Antibody variants against a bacterial lumazine synthase

The antibody covered a patch of helices and loops on 6,7-dimethyl-8-ribityllumazine synthase from Rhodospirillales. There, exposed phenylalanine, methionine and leucine side chains lay among aspartates, lysines and arginines. All structures and binding changes described here were computational predictions, not experimental observations.

Target sequence: MPKKSGVAIVVGSFHKNECETMLAAAAGAIKERGMKLRAVVRVPGSYEKPLATKRLLQRDDVDAVVVLGIIEHGETAHGRVMGQSVSDALVNMQLDFMKPIGIGIIGPEVFPTQIQPRLVGHAVAAVAAVEVMLTGAESPYEV

Starting antibody variable domains: VH: QVQLVQSGAEVKKPGSSVKVSCKASGGTSTAYWIHWVRQAPGQGLEWIGRIFFKLGITNYNQKFKGRATITADKSTSTAYMELSSLRSEDTAVYYCARKLPIRILYDDYWGQGTLVTVSS VL: QIQLTQSPSSLSASVGDRVTITCSASSSDNDMYWYQQKPGKAPKAWIYYTDDLQSGVPSRFSGSGSGTDYTLTISSLQPEDFATYYCQQSYGTTLTFGGGTKVEIK

Modelled complex:
């Protein structure tokens, strides 16, 4: 019953206005799909997302987490390393808790002009992925 | 089908400890919580705590913090609840329950209960 | 930690009566769960997510509520409905039961 599922959002603060746009889009998509928004956790950056997510996944009223943010292309490889480390942690947490995590992180390697057109689409797609995974017991494949 | 089978009834003296077991069978996942709930004679249900079987994460009712210890042994699919410094008011039926509020894994299975009697 | 106030603590009713049990939460806006327990047996999940009936629960049972106030209703009480009913809610990582409502058939 995905329409009663509790969803929490973890959102970064790097590019704050853009992250607030993503947050609004995800929150709207959760409501439109009949799910309940249980919490919004704002974190400084992407390295803080895994711990915030792990705390939320332990709650009985949180069936899924949507993780939002931006990792920009920089002068060094720090963004790529962060993107790989955070993504690995989030994927492993899905497997450990058997709860979906919708990843709506723009980047790594995104340039500033690529950010604005991706905000709403990535946020909504992360929510859509959560909804699909919450209904996976009703498999779309017929045997 | 998932089944939870608990250890047998116990009679204990005040000040001692009891360890109740809860063996899960018939399931395919370890990503679930085992909850411990007790019920004193003629009384309501009281939540003691829980363990996330896969990771060993525990949470306790503050009332039992310091006296209750919940553990899991994945190799035997068994959870344990140990209650120390027993008092007569700890006389109760102790239940384990598996609860998964995630839609695709939602189940609510209870063990048969274990009577623990604390008397001199 | 939330507190659940369940009322009445007991009631007697006749077969065919409409029975309503209430559960009030102290500070939570969360879904309510209901359990049925018969003497000498473990509780059974009865209603989950406030208004969804567990498999095998007769359609005469219904749940409703939001915010802090929730109800379990039996539209036409049957002899097999003699039991104690408990509400239950989770808050964060903790779980709380109501005090229970014993339903007796006259």
């Amino acid at each position: 019953m995905p329409k009663k599922s509790g969803v929490a959002i973890v959102v970064g603060s790097f590019h704050k206005n853009e992250c607030e746009t993503m947050l609004a889009a995800a929150a709207g998509a959760i409501k439109e799909r009949g799910m309940k928004l249980r919490a919004v956790v704002r974190v400084p950056g992407s390295y803080e997302k895994p711990l915030a997510t792990k705390r939320l996944l332990q709650r009985d009223d949180v069936d899924a987490v949507v993780v939002l943010g931006i990792i920009e292309h920089g002068e060094t490889a720090h963004g790529r390393v962060m993107g790989q480390s955070v993504s690995d942690a989030l994927v492993n947490m899905q497997l450990d808790f058997m709860k979906p995590i919708g990843i709506g992180i723009i980047g790594p390697e995104v340039f500033p002009t690529q950010i604005q057109p991706r905000l709403v689409g990535h946020a909504v797609a992360a929510v859509a992925a959560v909804e699909v995974m919450l209904t996976g017991a009703e498999s779309p494949y017929e045997v | 089908q998932v089944q939870l089978v608990q250890s047998g009834a116990e009679v204990k003296k005040p000040g001692s400890s009891v360890k109740v077991s809860c063996k899960a069978s018939g399931g395919t996942s370890t990503a679930y919580w085992i909850h411990w709930v007790r019920q004193a004679p003629g009384q309501g249900l009281e939540w003691i705590g829980r363990i996330f079987f896969k990771l060993g994460i525990t949470n306790y009712n503050q009332k039992f913090k310091g006296r209750a210890t919940i553990t899991a042994d994945k190799s035997t699919s068994t959870a344990y609840m140990e209650l120390s410094s027993l008092r007569s008011e700890d006389t109760a039926v102790y239940y384990c329950a598996r609860k998964l509020p995630i839609r695709i894994l939602y189940d609510d299975y209870w063990g048969q209960g274990t009577l623990v009697t604390v008397s001199s | 930690q939330i507190q659940l106030t369940q009322s009445p603590s007991s009631l007697s009713a006749s077969v065919g009566d409409r029975v309503t049990i209430t559960c009030s939460a102290s500070s939570s806006d969360n879904d309510m769960y209901w359990y049925q327990q018969k003497p000498g047996k473990a509780p059974k999940a009865w209603i989950y997510y406030t208004d969804d009936l567990q498999s095998g629960v007769p359609s005469r049972f219904s749940g409703s509520g939001s915010g802090t106030d929730y109800t379990l209703t039996i539209s036409s009480l049957q002899p097999e409905d003699f039991a104690t009913y408990y509400c239950q809610q989770s808050y964060g990582t903790t779980l709380t039961f109501g005090g229970g409502t014993k339903v007796e058939i006259k």

Numbering runs sequentially along each chain, and antibody residues are marked heavy or light. At the start, the binding loop CDR-H2 lay over target D96 and F97, while CDR-H3 reached target K99 and L134. The light chain met target K4, K36 and R38, and both chains contacted target Q58 and D60. Each variant was made from, and compared with, the best design so far, called the incumbent.

Variant 1. Heavy L55R, in CDR-H2, was predicted to bind worse. The leucine had rested against target D96 and F97, and the variant could not be placed reliably. Arginine might have paired with the aspartate, but it probably made a poorer nonpolar partner for the phenylalanine ring. The starting design remained the incumbent.

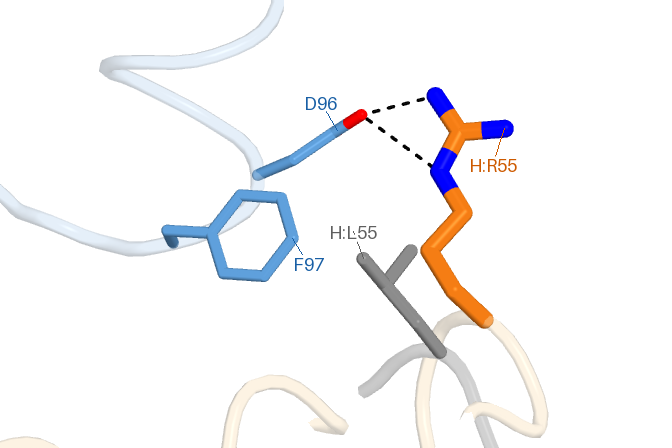
Heavy L55R is shown with the old side chain in gray, the new one in orange, and target D96 and F97 in blue. Here and below, any dashes link polar atoms that lie close in one sampled model; a bond that most other predictions lack is treated as absent in the text.

Variant 2. With light S90D, in CDR-L3, computed binding went down sharply. The serine had sat against target D60 and hydrogen-bonded to it. No dependable structure emerged, but replacing a hydrogen-bond donor with a negative charge beside an aspartate plausibly caused repulsion. Serine stayed.

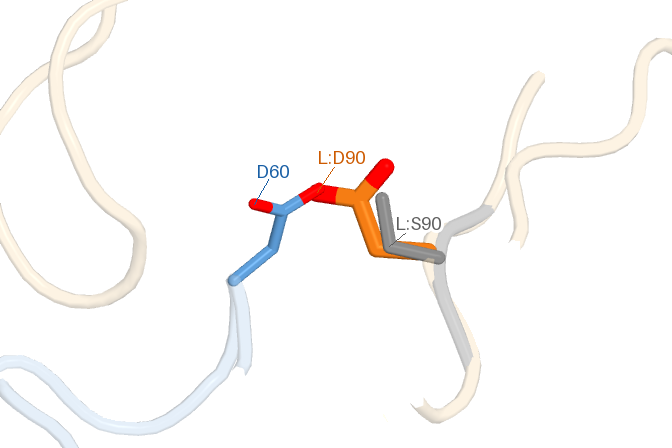
Light S90D is laid onto the earlier design's pose beside target D60.

Variant 3. Heavy I102L in CDR-H3 and light T93I in CDR-L3 were together predicted to stabilize the complex. Heavy residue 102 shifted from target K99 to D63 and L134, light residue 93 stayed against target Q58, and heavy R103 gained contact with target D60. Better nonpolar packing may have helped, although neither mutation could be credited alone. Both were carried forward in the new incumbent.

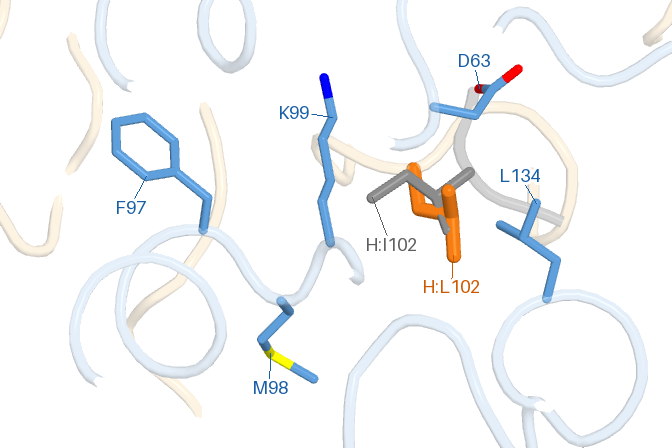
Heavy I102L appears among target D63, F97, M98, K99 and L134.

Variant 4. Light S90T left computed binding essentially unchanged. Threonine kept both the packing and the hydrogen bond with target D60, and elsewhere heavy I104 met target E138. The site apparently had room for an extra methyl group beside the hydroxyl, but the mutation was not kept.

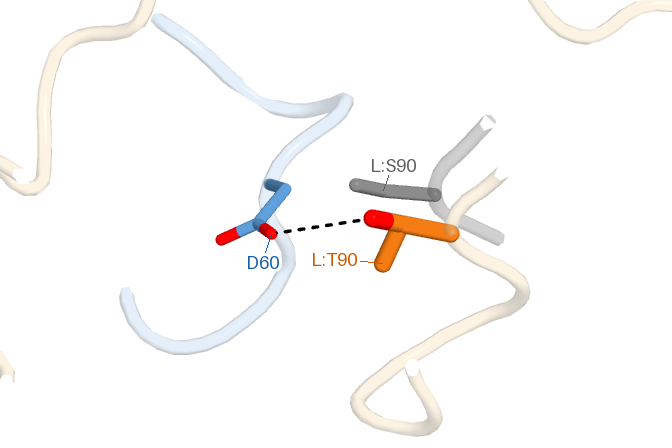
Light S90T is drawn next to target D60.

Variant 5. Light S90F was strongly disfavored by the calculation, and its position on the target was uncertain. Phenylalanine could not supply the serine's hydrogen bond to target D60, and its ring was probably too bulky for the space. The incumbent stood.

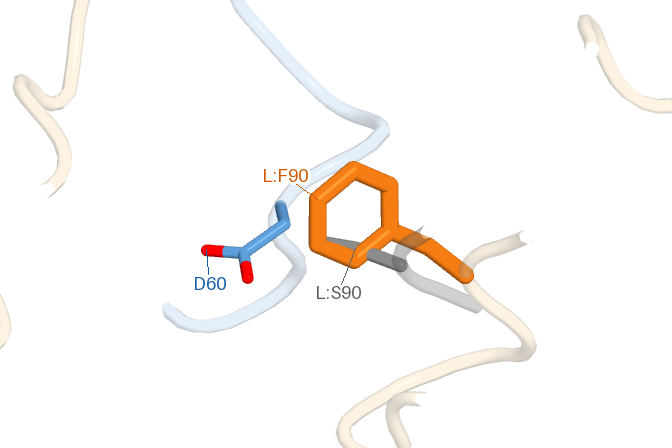
The close-up shows light S90F with target D60.

Variant 6. Heavy K54H, in CDR-H2, was less likely to bind, by the model. Histidine still lay against target D96, but the lysine's salt bridge to it disappeared. A shorter, mostly neutral side chain presumably could not replace that charge pairing, and lysine was retained.

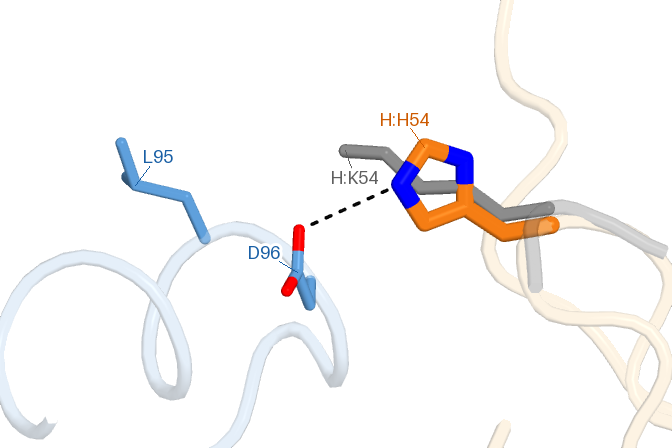
Heavy K54H is shown alongside target L95 and D96.

Variant 7. Heavy L100Q and L102I, both in CDR-H3, were predicted to bind about as well as the incumbent. Heavy L100 had touched target Y141, whereas glutamine found no stable partner. The restored isoleucine kept the leucine's contacts with target D63 and L134. Both positions seemed tolerant, though opposing effects could have cancelled. Neither mutation was adopted.

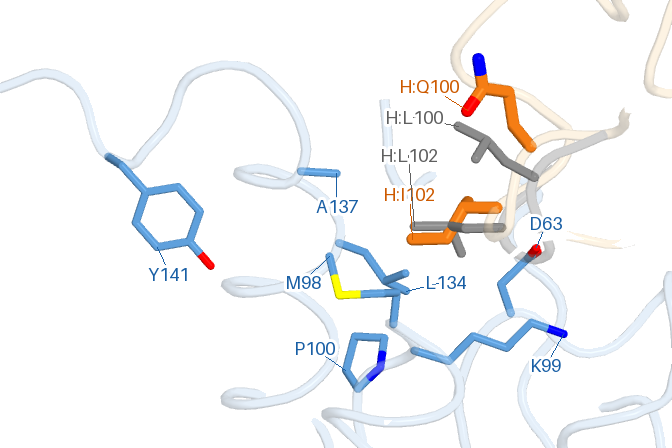
Heavy L102I and L100Q appear with target residues including D63, K99, L134 and Y141.

Variant 8. Combining heavy R50N in CDR-H2 with light D29W in CDR-L1 was predicted to destabilize the complex greatly. The arginine had formed a salt bridge with target D60 and a hydrogen bond to the backbone of target Q58. The aspartate had paired with target K36, while its backbone bonded to target R38. No reliable arrangement was found. Removing two complementary charges was a likely cause, but their shares could not be separated. Both mutations were dropped.

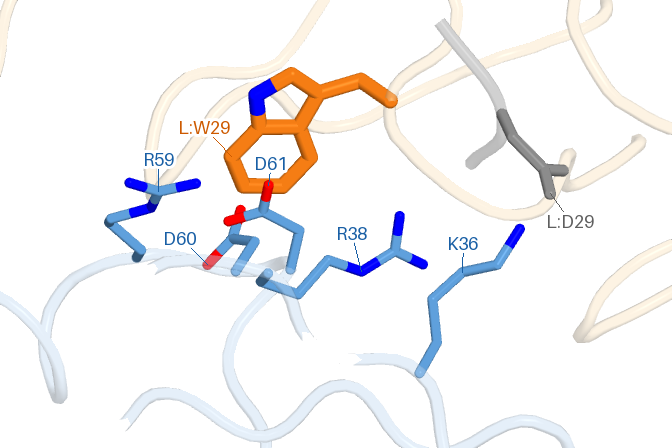
Light D29W is superimposed on the earlier design's pose near target K36, R38 and D60.

Variant 9. The calculation was roughly indifferent to light Y49N, in CDR-L2. Tyrosine had leaned on target K4, and asparagine met target P2 instead. Heavy R103 also left target D60 and hydrogen-bonded to the backbone of target K4. These exchanges may have balanced out, and tyrosine remained.

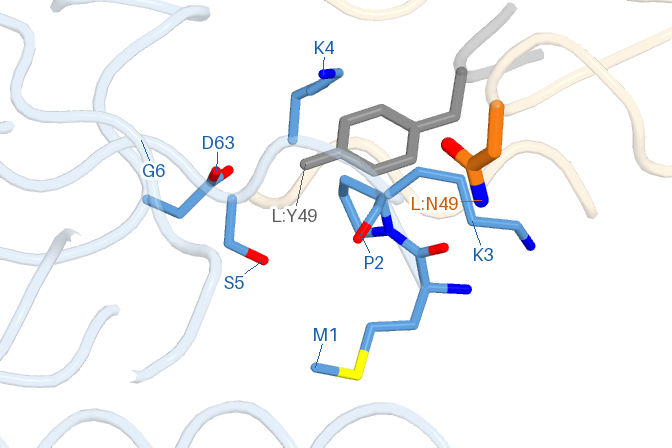
Light Y49N is drawn with target M1 through G6 and D63.

Variant 10. Heavy P101W, in CDR-H3, was predicted to bind far worse and was discarded. Proline had only grazed target F97 and K99, and the variant had no trustworthy placement. Such slight contacts did not explain the loss. Proline may have held the loop in shape, or tryptophan may have lacked room.

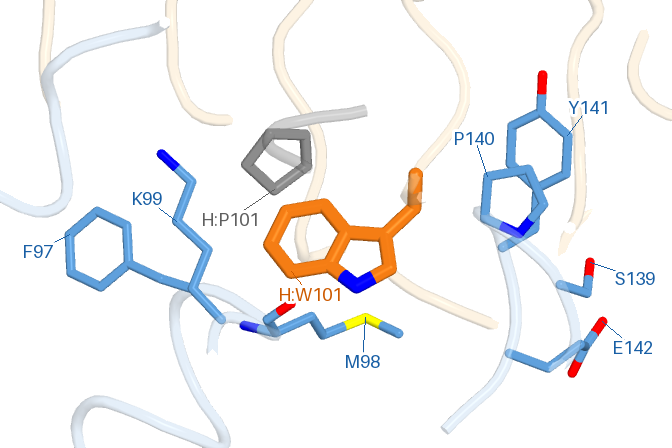
Heavy P101W is laid onto the earlier design's pose near target F97, M98, K99 and Y141.

Variant 11. Heavy L55I with light N30T, in CDR-L1, sent computed binding steeply down. The leucine had covered target D96 and F97, and the asparagine had hydrogen-bonded to target R38. The new contacts could not be established. Both replacements branch closer to the backbone, which might have spoiled the fit despite their similar chemistry. Either or both could have been responsible, and neither was kept.

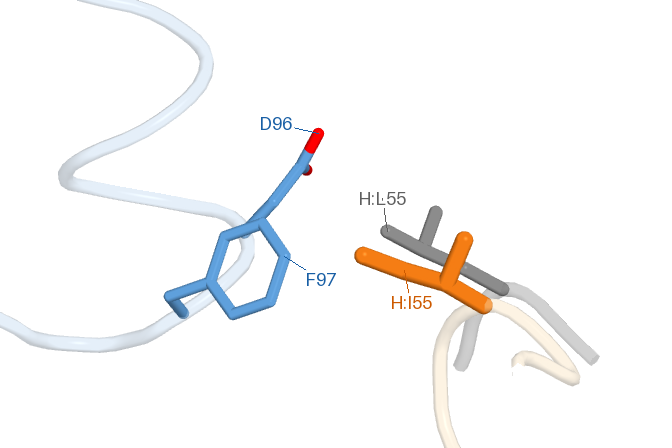
Heavy L55I is shown beside target D96 and F97.

Variant 12. Light G92H, in CDR-L3, was about as likely to bind as the incumbent, by the model. Its backbone hydrogen bond to the backbone of target D60 survived, as such bonds need no particular side chain. The added ring touched target R59 without evident benefit, and glycine stayed.

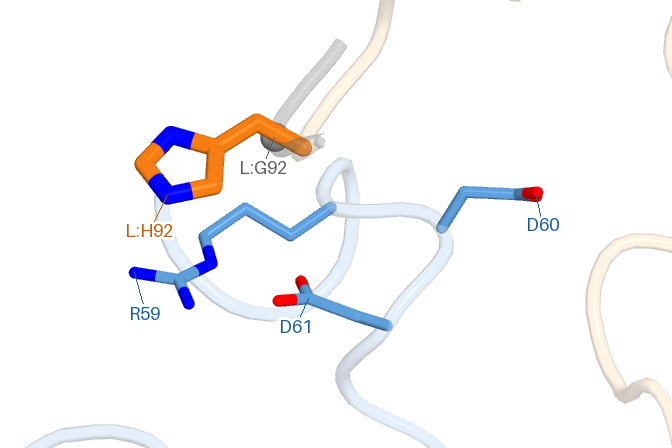
Light G92H appears with target R59, D60 and D61.

Variant 13. Heavy Y106R, in CDR-H3, was strongly favored by the calculation. Tyrosine had made no lasting contact, arginine only brushed target M1, and heavy R103 lost its contact with target D60. These changes did not account for the gain; longer-range electrostatics or an altered loop shape were possibilities. This variant became the incumbent.

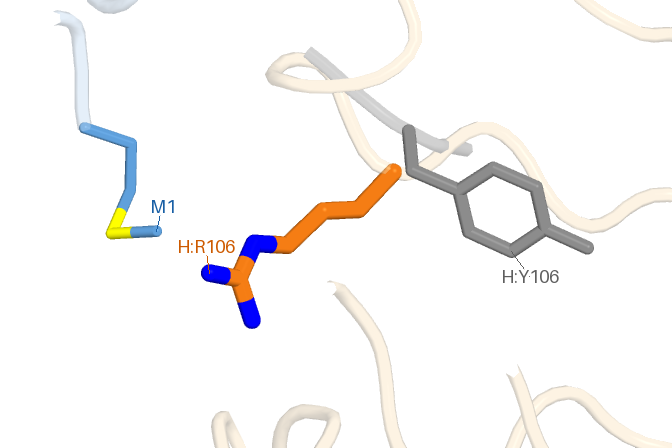
Heavy Y106R is drawn with target M1.

Variant 14. Light D31E in CDR-L1 and light D51H in CDR-L2 together made binding much less likely, by the model. Their respective salt bridges to target K36 and K4 vanished, as did the bridge from light D52 to target K4. Glutamate only skimmed target K4 and R38, and histidine settled on target M1. Heavy P101 also left target K99. New contacts, including heavy I104 and light Y49 with target K3, apparently could not offset the lost charge pairs. Both aspartates were retained.

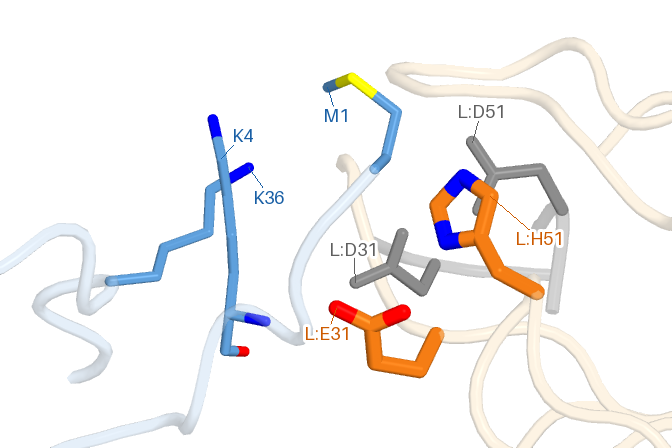
Light D31E and D51H are shown with target M1, K4 and K36.

Variant 15. Computed binding went down with heavy T28N and W33T, both in CDR-H1. Threonine had hardly reached target E142, tryptophan had lain against target Q58, and neither replacement held a contact. Heavy F52 and K54 lost packing against target D96, and heavy L102 against target D63, although other contacts formed with target Q58, R38 and D61. Losing the large ring may have shifted the interface, but that mutation was not tested alone. The incumbent was unchanged.

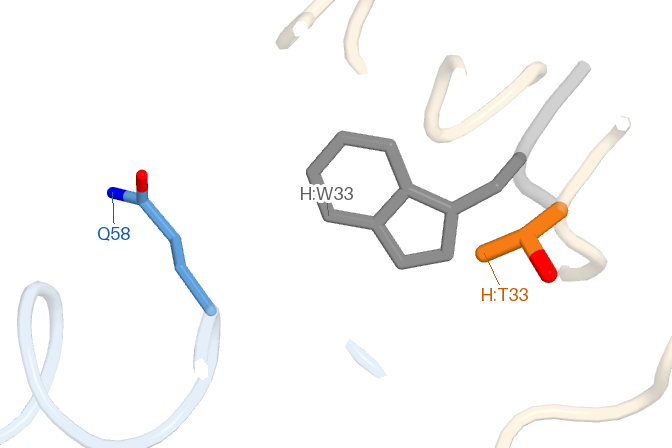
Heavy W33T appears next to target Q58.

Variant 16. Light S90H was predicted to destabilize the complex and was set aside. Like serine, histidine touched target D60 and hydrogen-bonded to it, so the contacts offered no explanation. The series at this position suggested that small size mattered as well as hydrogen bonding.

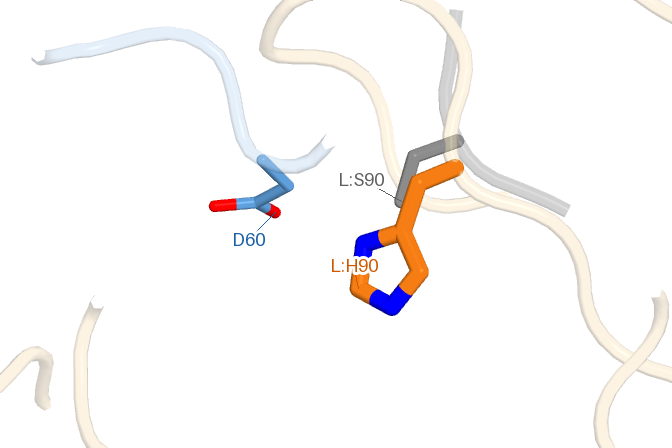
Light S90H is shown with target D60.

The best design was variant 13, which carried heavy I102L, heavy Y106R and light T93I. It was predicted to bind far better than the start, with moderate confidence in the modelled interface.

Final sequences: VH: QVQLVQSGAEVKKPGSSVKVSCKASGGTSTAYWIHWVRQAPGQGLEWIGRIFFKLGITNYNQKFKGRATITADKSTSTAYMELSSLRSEDTAVYYCARKLPLRILRDDYWGQGTLVTVSS VL: QIQLTQSPSSLSASVGDRVTITCSASSSDNDMYWYQQKPGKAPKAWIYYTDDLQSGVPSRFSGSGSGTDYTLTISSLQPEDFATYYCQQSYGITLTFGGGTKVEIK

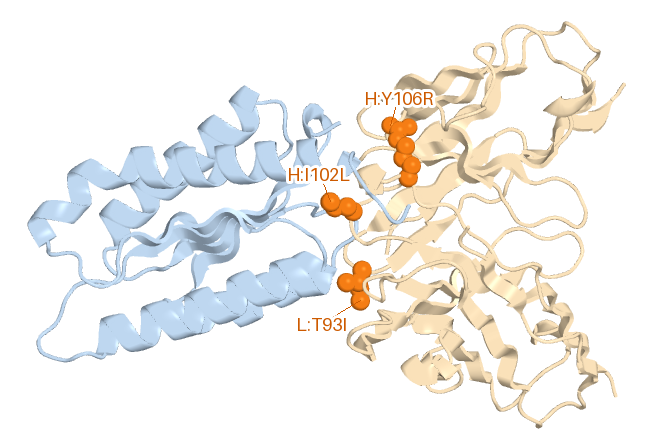
The whole final complex shows the target in pale blue and the antibody in pale orange, with side chains that differ from the start as orange spheres.

Overall, the predictions favored matched charges around a closely packed patch. Heavy R50 and K54 supplied positive partners for target D60 and D96, while light D31, D51 and D52 supplied negative partners for target K36 and K4. Aromatic and aliphatic side chains at heavy W33, F52, L55 and I57 and light I93 covered target Q58, D96 and F97. In CDR-H3, the preferred combination was proline at heavy 101, an aliphatic residue at heavy 102 and, for unclear reasons, arginine at heavy 106. Light 90 was best filled by a small hydroxyl side chain, serine or threonine.

The calculations argued against an acid or a ring at light 90, arginine at heavy 55, tryptophan at heavy 101, and variants that removed salt bridges. Even the conservative pairing of heavy L55I with light N30T was disfavored, suggesting that this surface called for matching shape as well as matching chemistry.